A minibinder against a DUF4258 domain-containing protein from Lentzea

The target is a DUF4258 domain-containing protein from Lentzea, or possibly one domain of it: MDHLHRIEYHRRLPGGALDLAQVEEVLDHGWYIKKGEEWRRRYTLECAVDFLARTETKAGTYAITVWREDVRICTVGMEWRPSKG

The starting design is a 92-residue minibinder: MSELDRRRERRARRLKERISPLLGPDGEIKLGPFEPGKPPLILLSRKGSPLALELPVDFSDDEEAIRNAVFILMMFGYSREKAEEIARRVMQ

This is the structural model for those sequences.
């Protein structure tokens, strides 16, 4: 069964506040939800580098949350550094 | 140790040895222990950052090893095109 995943990218601001910088929606055909927590984090980071590069998102520290309907199924942080030029 | 485990270990060490120098002075890759039948964990860190990523990596074949290297290089500021070029050259 196909489910919509909402991936929220929050950038950490000075002072620790989180700013919603990007949102991506992807359809899961069942393979992501079947992964354990560590592999979900790994695959989420792979999606993130593709998406953040493709959307030219600026450098920063990001908190990435994957929602399946109303349930948070992954949280991972990363430092993003876009390529120059 | 199986032949598959030996190949996984070689690819993991190749990643650490050949990709680490390309991450700049602030990037580091450390390898977790090698256990038969299990992919090792890697630790990615950056000097001056409190964040460190502990990630499972799949080294079961050359294409997955290249995929790992591309992902890491892009996190450290390489474009996808350059990351793919580098990874295919150094991860074989």
């Amino acid at each position: 069964m196909d489910h919509l995943h909402r991936i929220e990218y929050h950038r950490r601001l000075p002072g620790g506040a989180l700013d919603l910088a990007q949102v991506e929606e992807v359809l899961d055909h069942g393979w992501y939800i079947k992964k354990g927590e560590e592999w979900r984090r790994r695959y989420t980071l792979e999606c993130a580098v593709d998406f953040l590069a493709r959307t030219e998102t600026k450098a920063g520290t990001y908190a990435i949350t994957v929602w399946r309907e109303d349930v948070r199924i992954c949280t991972v942080g990363m430092e993003w550094r876009p390529s120059k030029g | 140790m199986s032949e598959l485990d030996r190949r996984r270990e070689r690819r993991a060490r190749r990643l650490k040895e050949r990709i680490s120098p390309l991450l700049g002075p602030d990037g580091e890759i450390k390898l977790g222990p090698f256990e038969p039948g299990k992919p090792p964990l890697i630790l990615l860190s950056r000097k001056g950052s409190p964040l460190a990523l502990e990630l499972p990596v799949d080294f079961s074949d050359d294409e997955e090893a290249i995929r790992n290297a591309v992902f890491i290089l892009m996190m450290f500021g390489y474009s996808r095109e350059k990351a793919e070029e580098i990874a295919r050259r150094v991860m074989q």

All structures and outcomes here come from computation, and none was measured in the laboratory.

The binder rests one strand and one helix against a target helix. Its third strand supplies L53, L55 and P56, and its second helix supplies N68, F71, M74 and M75, together covering the face from target E38 to V49. Nearby, binder L51 lies against M78 on a target strand. Salt bridges join binder D26, R46 and R80 to target R81, E79 and D50, respectively. Each mutant is built on the best design so far and compared with it, and its replacements are kept only if it comes out ahead.

1. M74Y+Y78Q changes a helix methionine that rests on target V49 and a loop tyrosine that grazes target S83. The mutant comes out behind in the prediction. The binder sits differently, with Y74 hydrogen bonding to target H10 and lying against target L18, A63 and R72, and both new residues making backbone hydrogen bonds to that arginine. These contacts belong to another pose, so they do not simply add to the original interface.

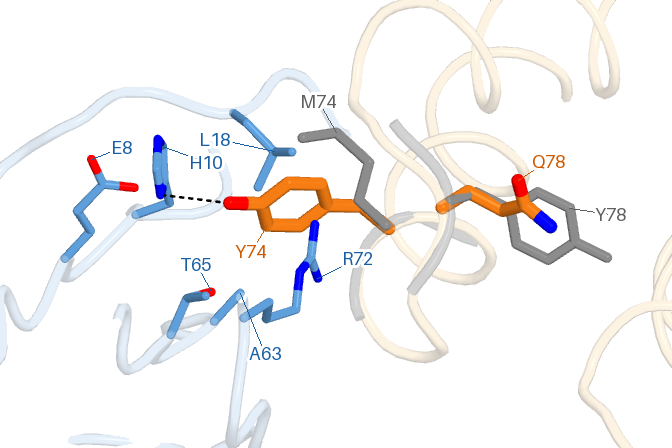
M74Y+Y78Q near target H10, L18, A63 and R72, with the old binder overlaid on the new pose, old side chains gray, new ones orange and target residues blue. Throughout, dashed lines are the polar contacts of just the one model drawn; the text follows the consensus of the predictions, so the two can differ.

2. N68Q lengthens a side chain on the binder's second helix that hydrogen bonds to target R42. It is predicted to impair binding severely, and no reliable pose emerges. The amide group is retained, so the likely problem is reach: an extra methylene may carry it past its partner.

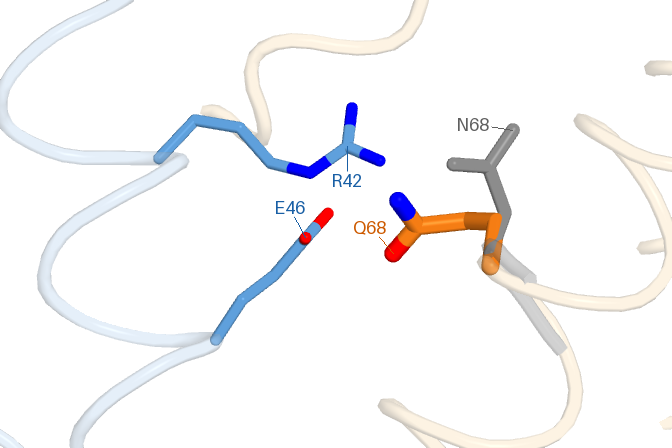
N68Q overlaid on the earlier pose, beside target R42 and E46.

3. P39V+L51I alters two binder loop residues, a proline that brushes target W39 and a leucine against target M78. This pair falls far behind in the prediction, leaving the binder's placement uncertain. Losing proline may loosen a loop, or isoleucine's branch near the backbone may fit poorly, but the two effects cannot be separated.

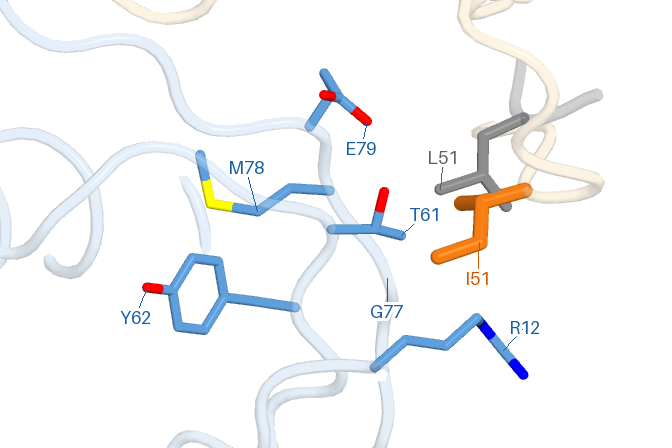
L51I and its surroundings, including target G77, M78 and E79.

4. L53Y puts an aromatic ring on the binder's third strand, where leucine touches target L45. The replacement is predicted to improve binding and is carried forward. Y53 keeps that contact, reaches target M78 and hydrogen bonds to the backbone of target E79. Bridging the target's helix and strand apparently outweighs the loss of the salt bridge between binder D26 and target R81.

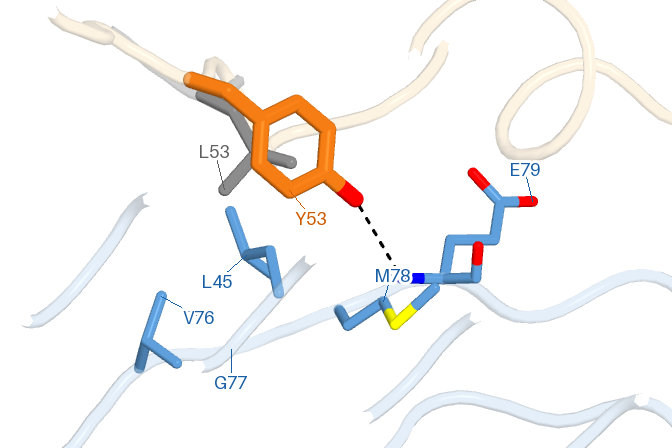
L53Y among target L45, M78 and E79.

5. L55T places a small polar residue on the same strand, where leucine now leans on target R42. The prediction puts this mutant far behind, with no dependable pose. Threonine is probably too short and too polar to cover the hydrocarbon portion of the arginine as leucine does.

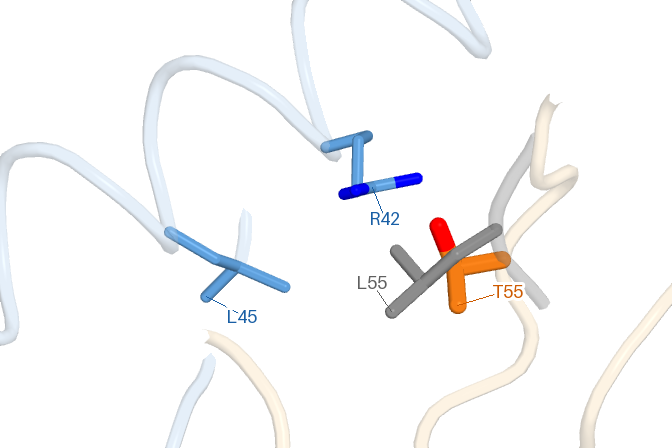
L55T next to target R42 and L45.

6. F71N exchanges a ring on the binder's second helix, lying across target R42, L45, E46 and V49, for a small amide. Binding is predicted to be greatly impaired, and the binder cannot be placed with confidence. Asparagine presumably cannot supply the broad nonpolar surface that fits this part of the target helix.

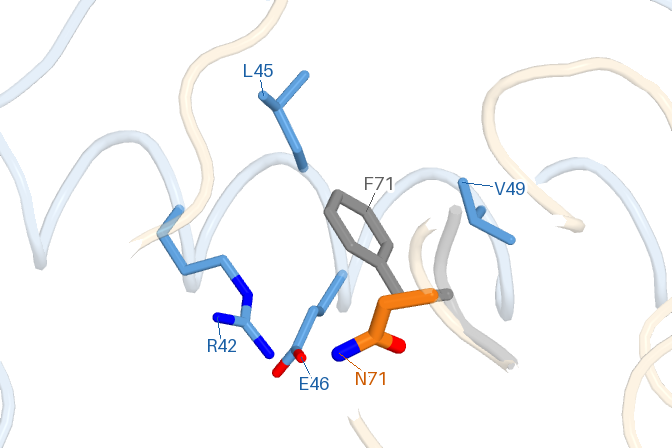
F71N overlaid on the earlier pose, facing target R42, L45, E46 and V49.

7. L55E+F71M replaces both the leucine on target R42 and the ring spanning target R42 to V49. The mutant comes out far behind in the prediction. Glutamate could in principle pair with arginine, and methionine remains hydrophobic, but no trustworthy pose shows either contact. Lost nonpolar fit is plausible at both positions, though neither replacement can be blamed alone.

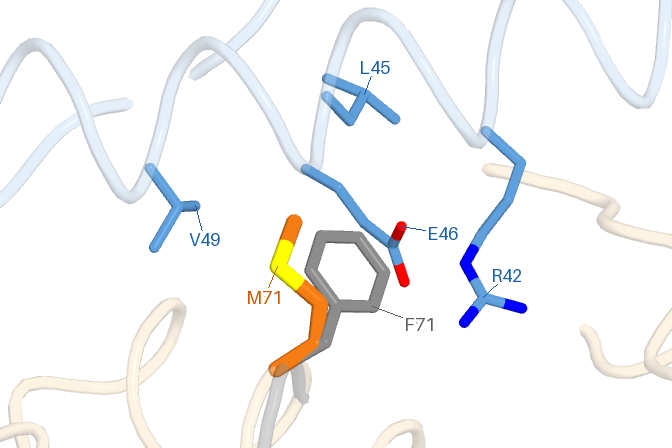
F71M overlaid on the earlier pose, with target R42, L45, E46 and V49.

8. P56T changes the third-strand proline that nestles against target E38, W39 and R42 and makes a backbone hydrogen bond to R42. It is predicted to impair binding sharply, and the arrangement of the complex becomes uncertain. Proline's rigid ring likely provides a compact contact surface while holding the backbone in position for that bond.

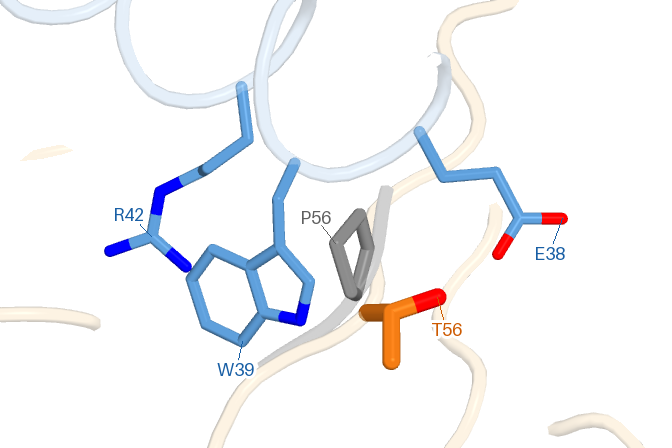
P56T overlaid on the earlier pose, near target E38, W39 and R42.

9. L41M+R46W alters the binder's second strand. The leucine only skims target E38, while the arginine forms a salt bridge with target E79 and lies against the similarly charged target R81. The mutant comes out ahead in the prediction and becomes the best design so far. M41 settles against target E38, and W46 against target R81. Elsewhere, binder M75 gains contact with target L45, and the backbones of binder G77 and target S83 form a hydrogen bond. Relieved repulsion and closer packing may repay the lost salt bridge, but each replacement's share is unknown.

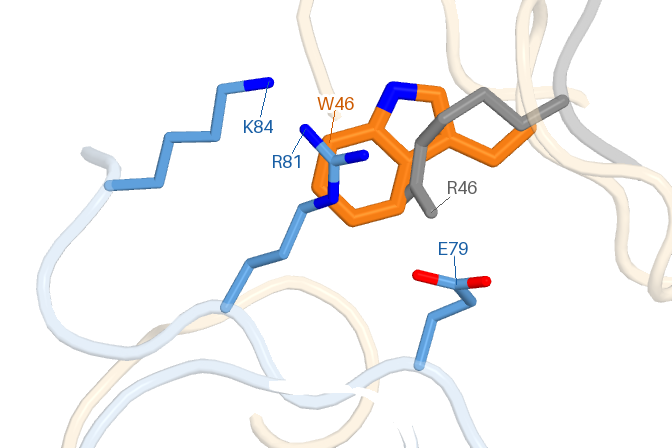
R46W alongside target E79, R81 and K84.

10. G77N adds a side chain to the binder loop glycine whose backbone bonds to that of target S83. In the prediction it lands far behind and lacks a reliable pose. Glycine needs little room and adopts backbone angles difficult for most residues, and either property may let this loop approach the target.

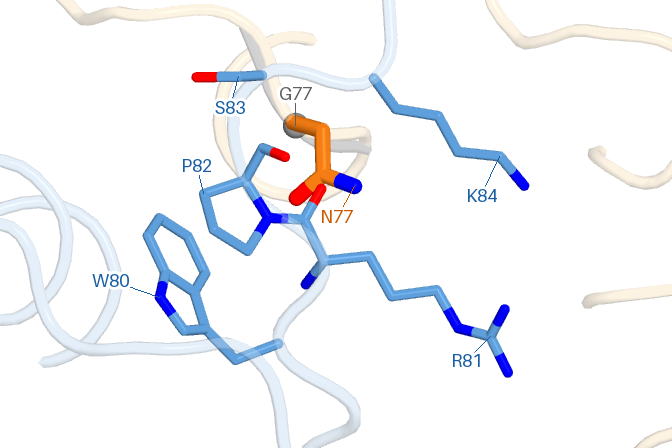
G77N overlaid on the earlier pose, by target residues W80 through K84.

11. R80L substitutes leucine for the arginine on the binder's third helix that pairs with target D50. This is predicted to impair binding heavily, with no clear placement for the binder. Leucine is shorter and uncharged, so the missing salt bridge is the likely cause.

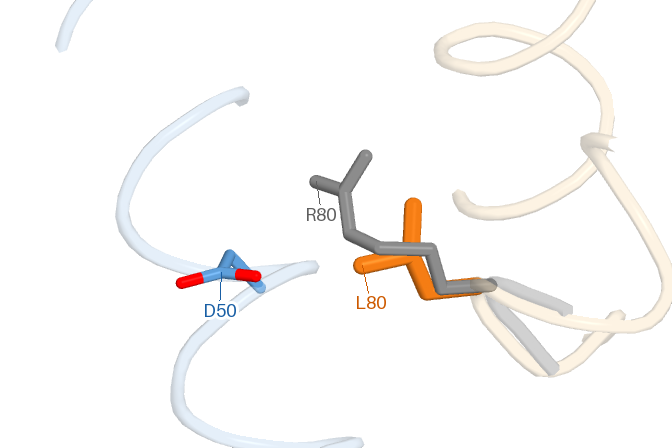
R80L overlaid on the earlier pose, opposite target D50.

12. V57F enlarges a binder loop residue that scarcely reaches target W39 and R42. The prediction places it ahead, so it joins the best design so far. F57 lies against target R42, and binder P39 now rests on target W39. The ring probably fills space that valine leaves open, and aromatic faces generally pair well with arginine.

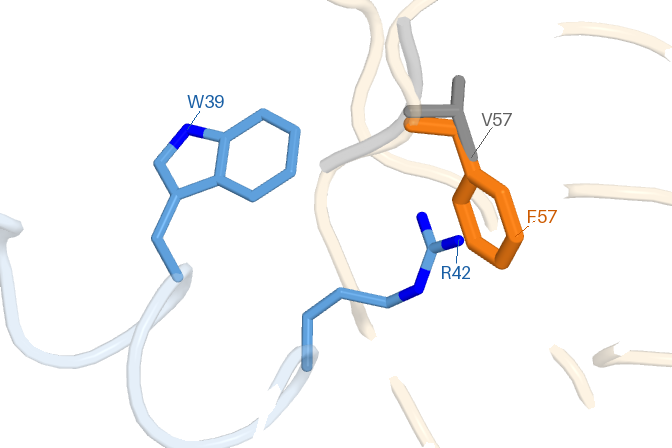
V57F beside target W39 and R42.

13. F71Y adds a hydroxyl to the binder ring covering target R42, L45, E46 and V49. The mutant is predicted to impair binding greatly and yields no dependable pose. The hydroxyl may crowd the site or be buried without a partner. Together with F71N, this suggests that the position needs both phenylalanine's shape and its nonpolar character.

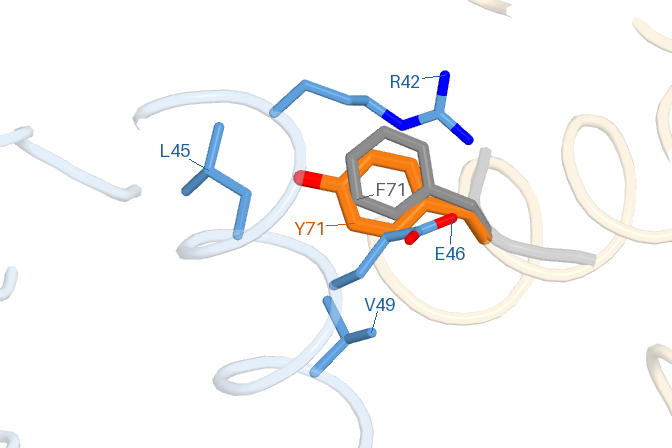
F71Y overlaid on the earlier pose, against target R42, L45, E46 and V49.

14. L23K introduces a charge into the binder's first helix, at a leucine in only marginal contact with target K84. It comes out far behind in the prediction, with the pose unresolved. So slight a contact does not explain the result, although the leucine may support the binder's own fold.

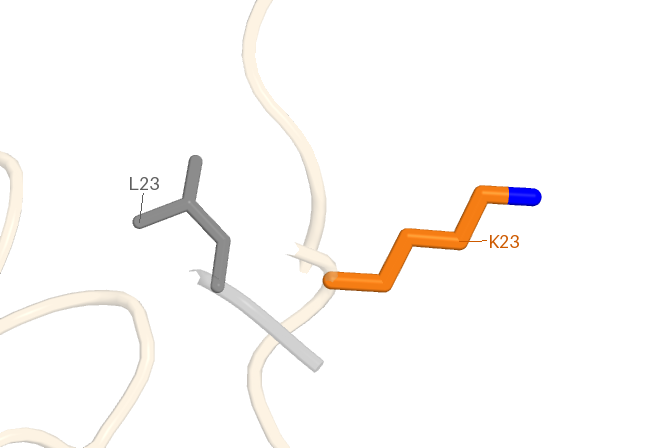
L23K overlaid on the earlier pose, with no target residue near enough to draw.

15. F57Q trades the binder loop ring resting on target R42 for a flexible amide. Binding is predicted to be strongly impaired, and no convincing pose is found. Since phenylalanine also outranks valine here, a broad, flat surface seems to suit this arginine better than a potential hydrogen bond partner does.

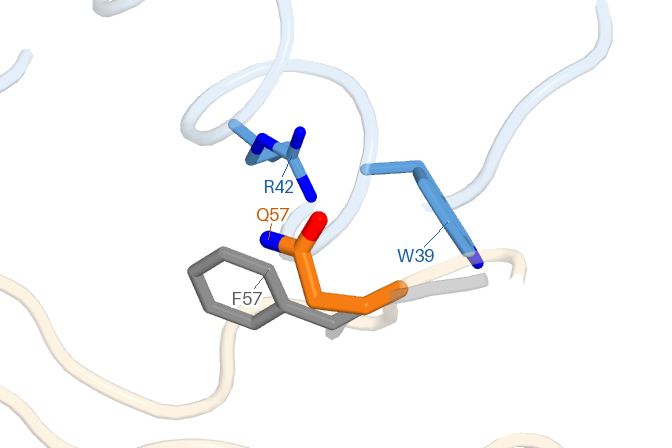
F57Q overlaid on the earlier pose, near target W39 and R42.

16. Y53K replaces the binder tyrosine that touches target L45 and M78 and bonds to the backbone of target E79. The mutant finishes far behind in the prediction, without a secure placement. Lysine is long, but it lacks the ring, and its charge probably suits these nonpolar neighbours less well than either leucine or tyrosine does.

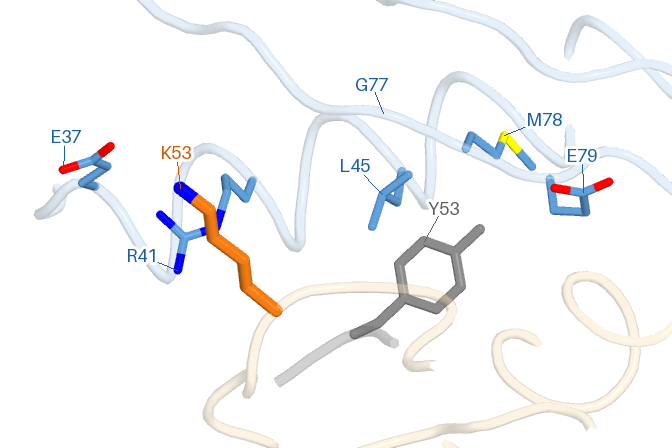
Y53K overlaid on the earlier pose, among target R41, L45, M78 and E79.

The best design overall is mutant 12, which carries L41M+R46W+L53Y+V57F. It comes out far ahead of the start in the prediction, and its interface is modelled with confidence.

Its sequence is: MSELDRRRERRARRLKERISPLLGPDGEIKLGPFEPGKPPMILLSWKGSPLAYELPFDFSDDEEAIRNAVFILMMFGYSREKAEEIARRVMQ

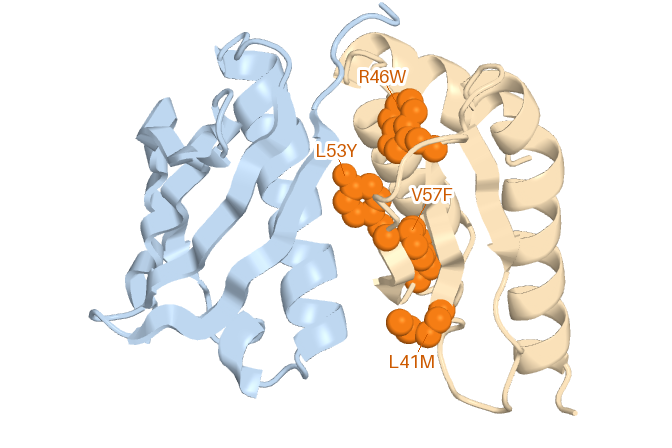
The whole final complex, with the target pale blue, the binder pale orange and side chains that differ from the start as orange spheres.

The predictions favor a binder that covers the target helix with closely fitting nonpolar side chains. Binder F71 spans target R42 to V49, supported by M74 and M75, while Y53 links target L45 to the strand at M78 and E79. Target R42 is best surrounded by leucine at binder position 55, proline at 56, phenylalanine at 57 and the short amide of N68. Around this centre, the predictions favor binder R80 paired with target D50, binder G77 beside the target backbone at S83 and K84, and binder M41 and W46, taken together, against target E38 and R81. They disfavor polar or charged substitutes at binder positions 23, 55 and 57, lysine at 53, and even small additions at closely fitted sites, such as a methylene at 68 or a hydroxyl at 71.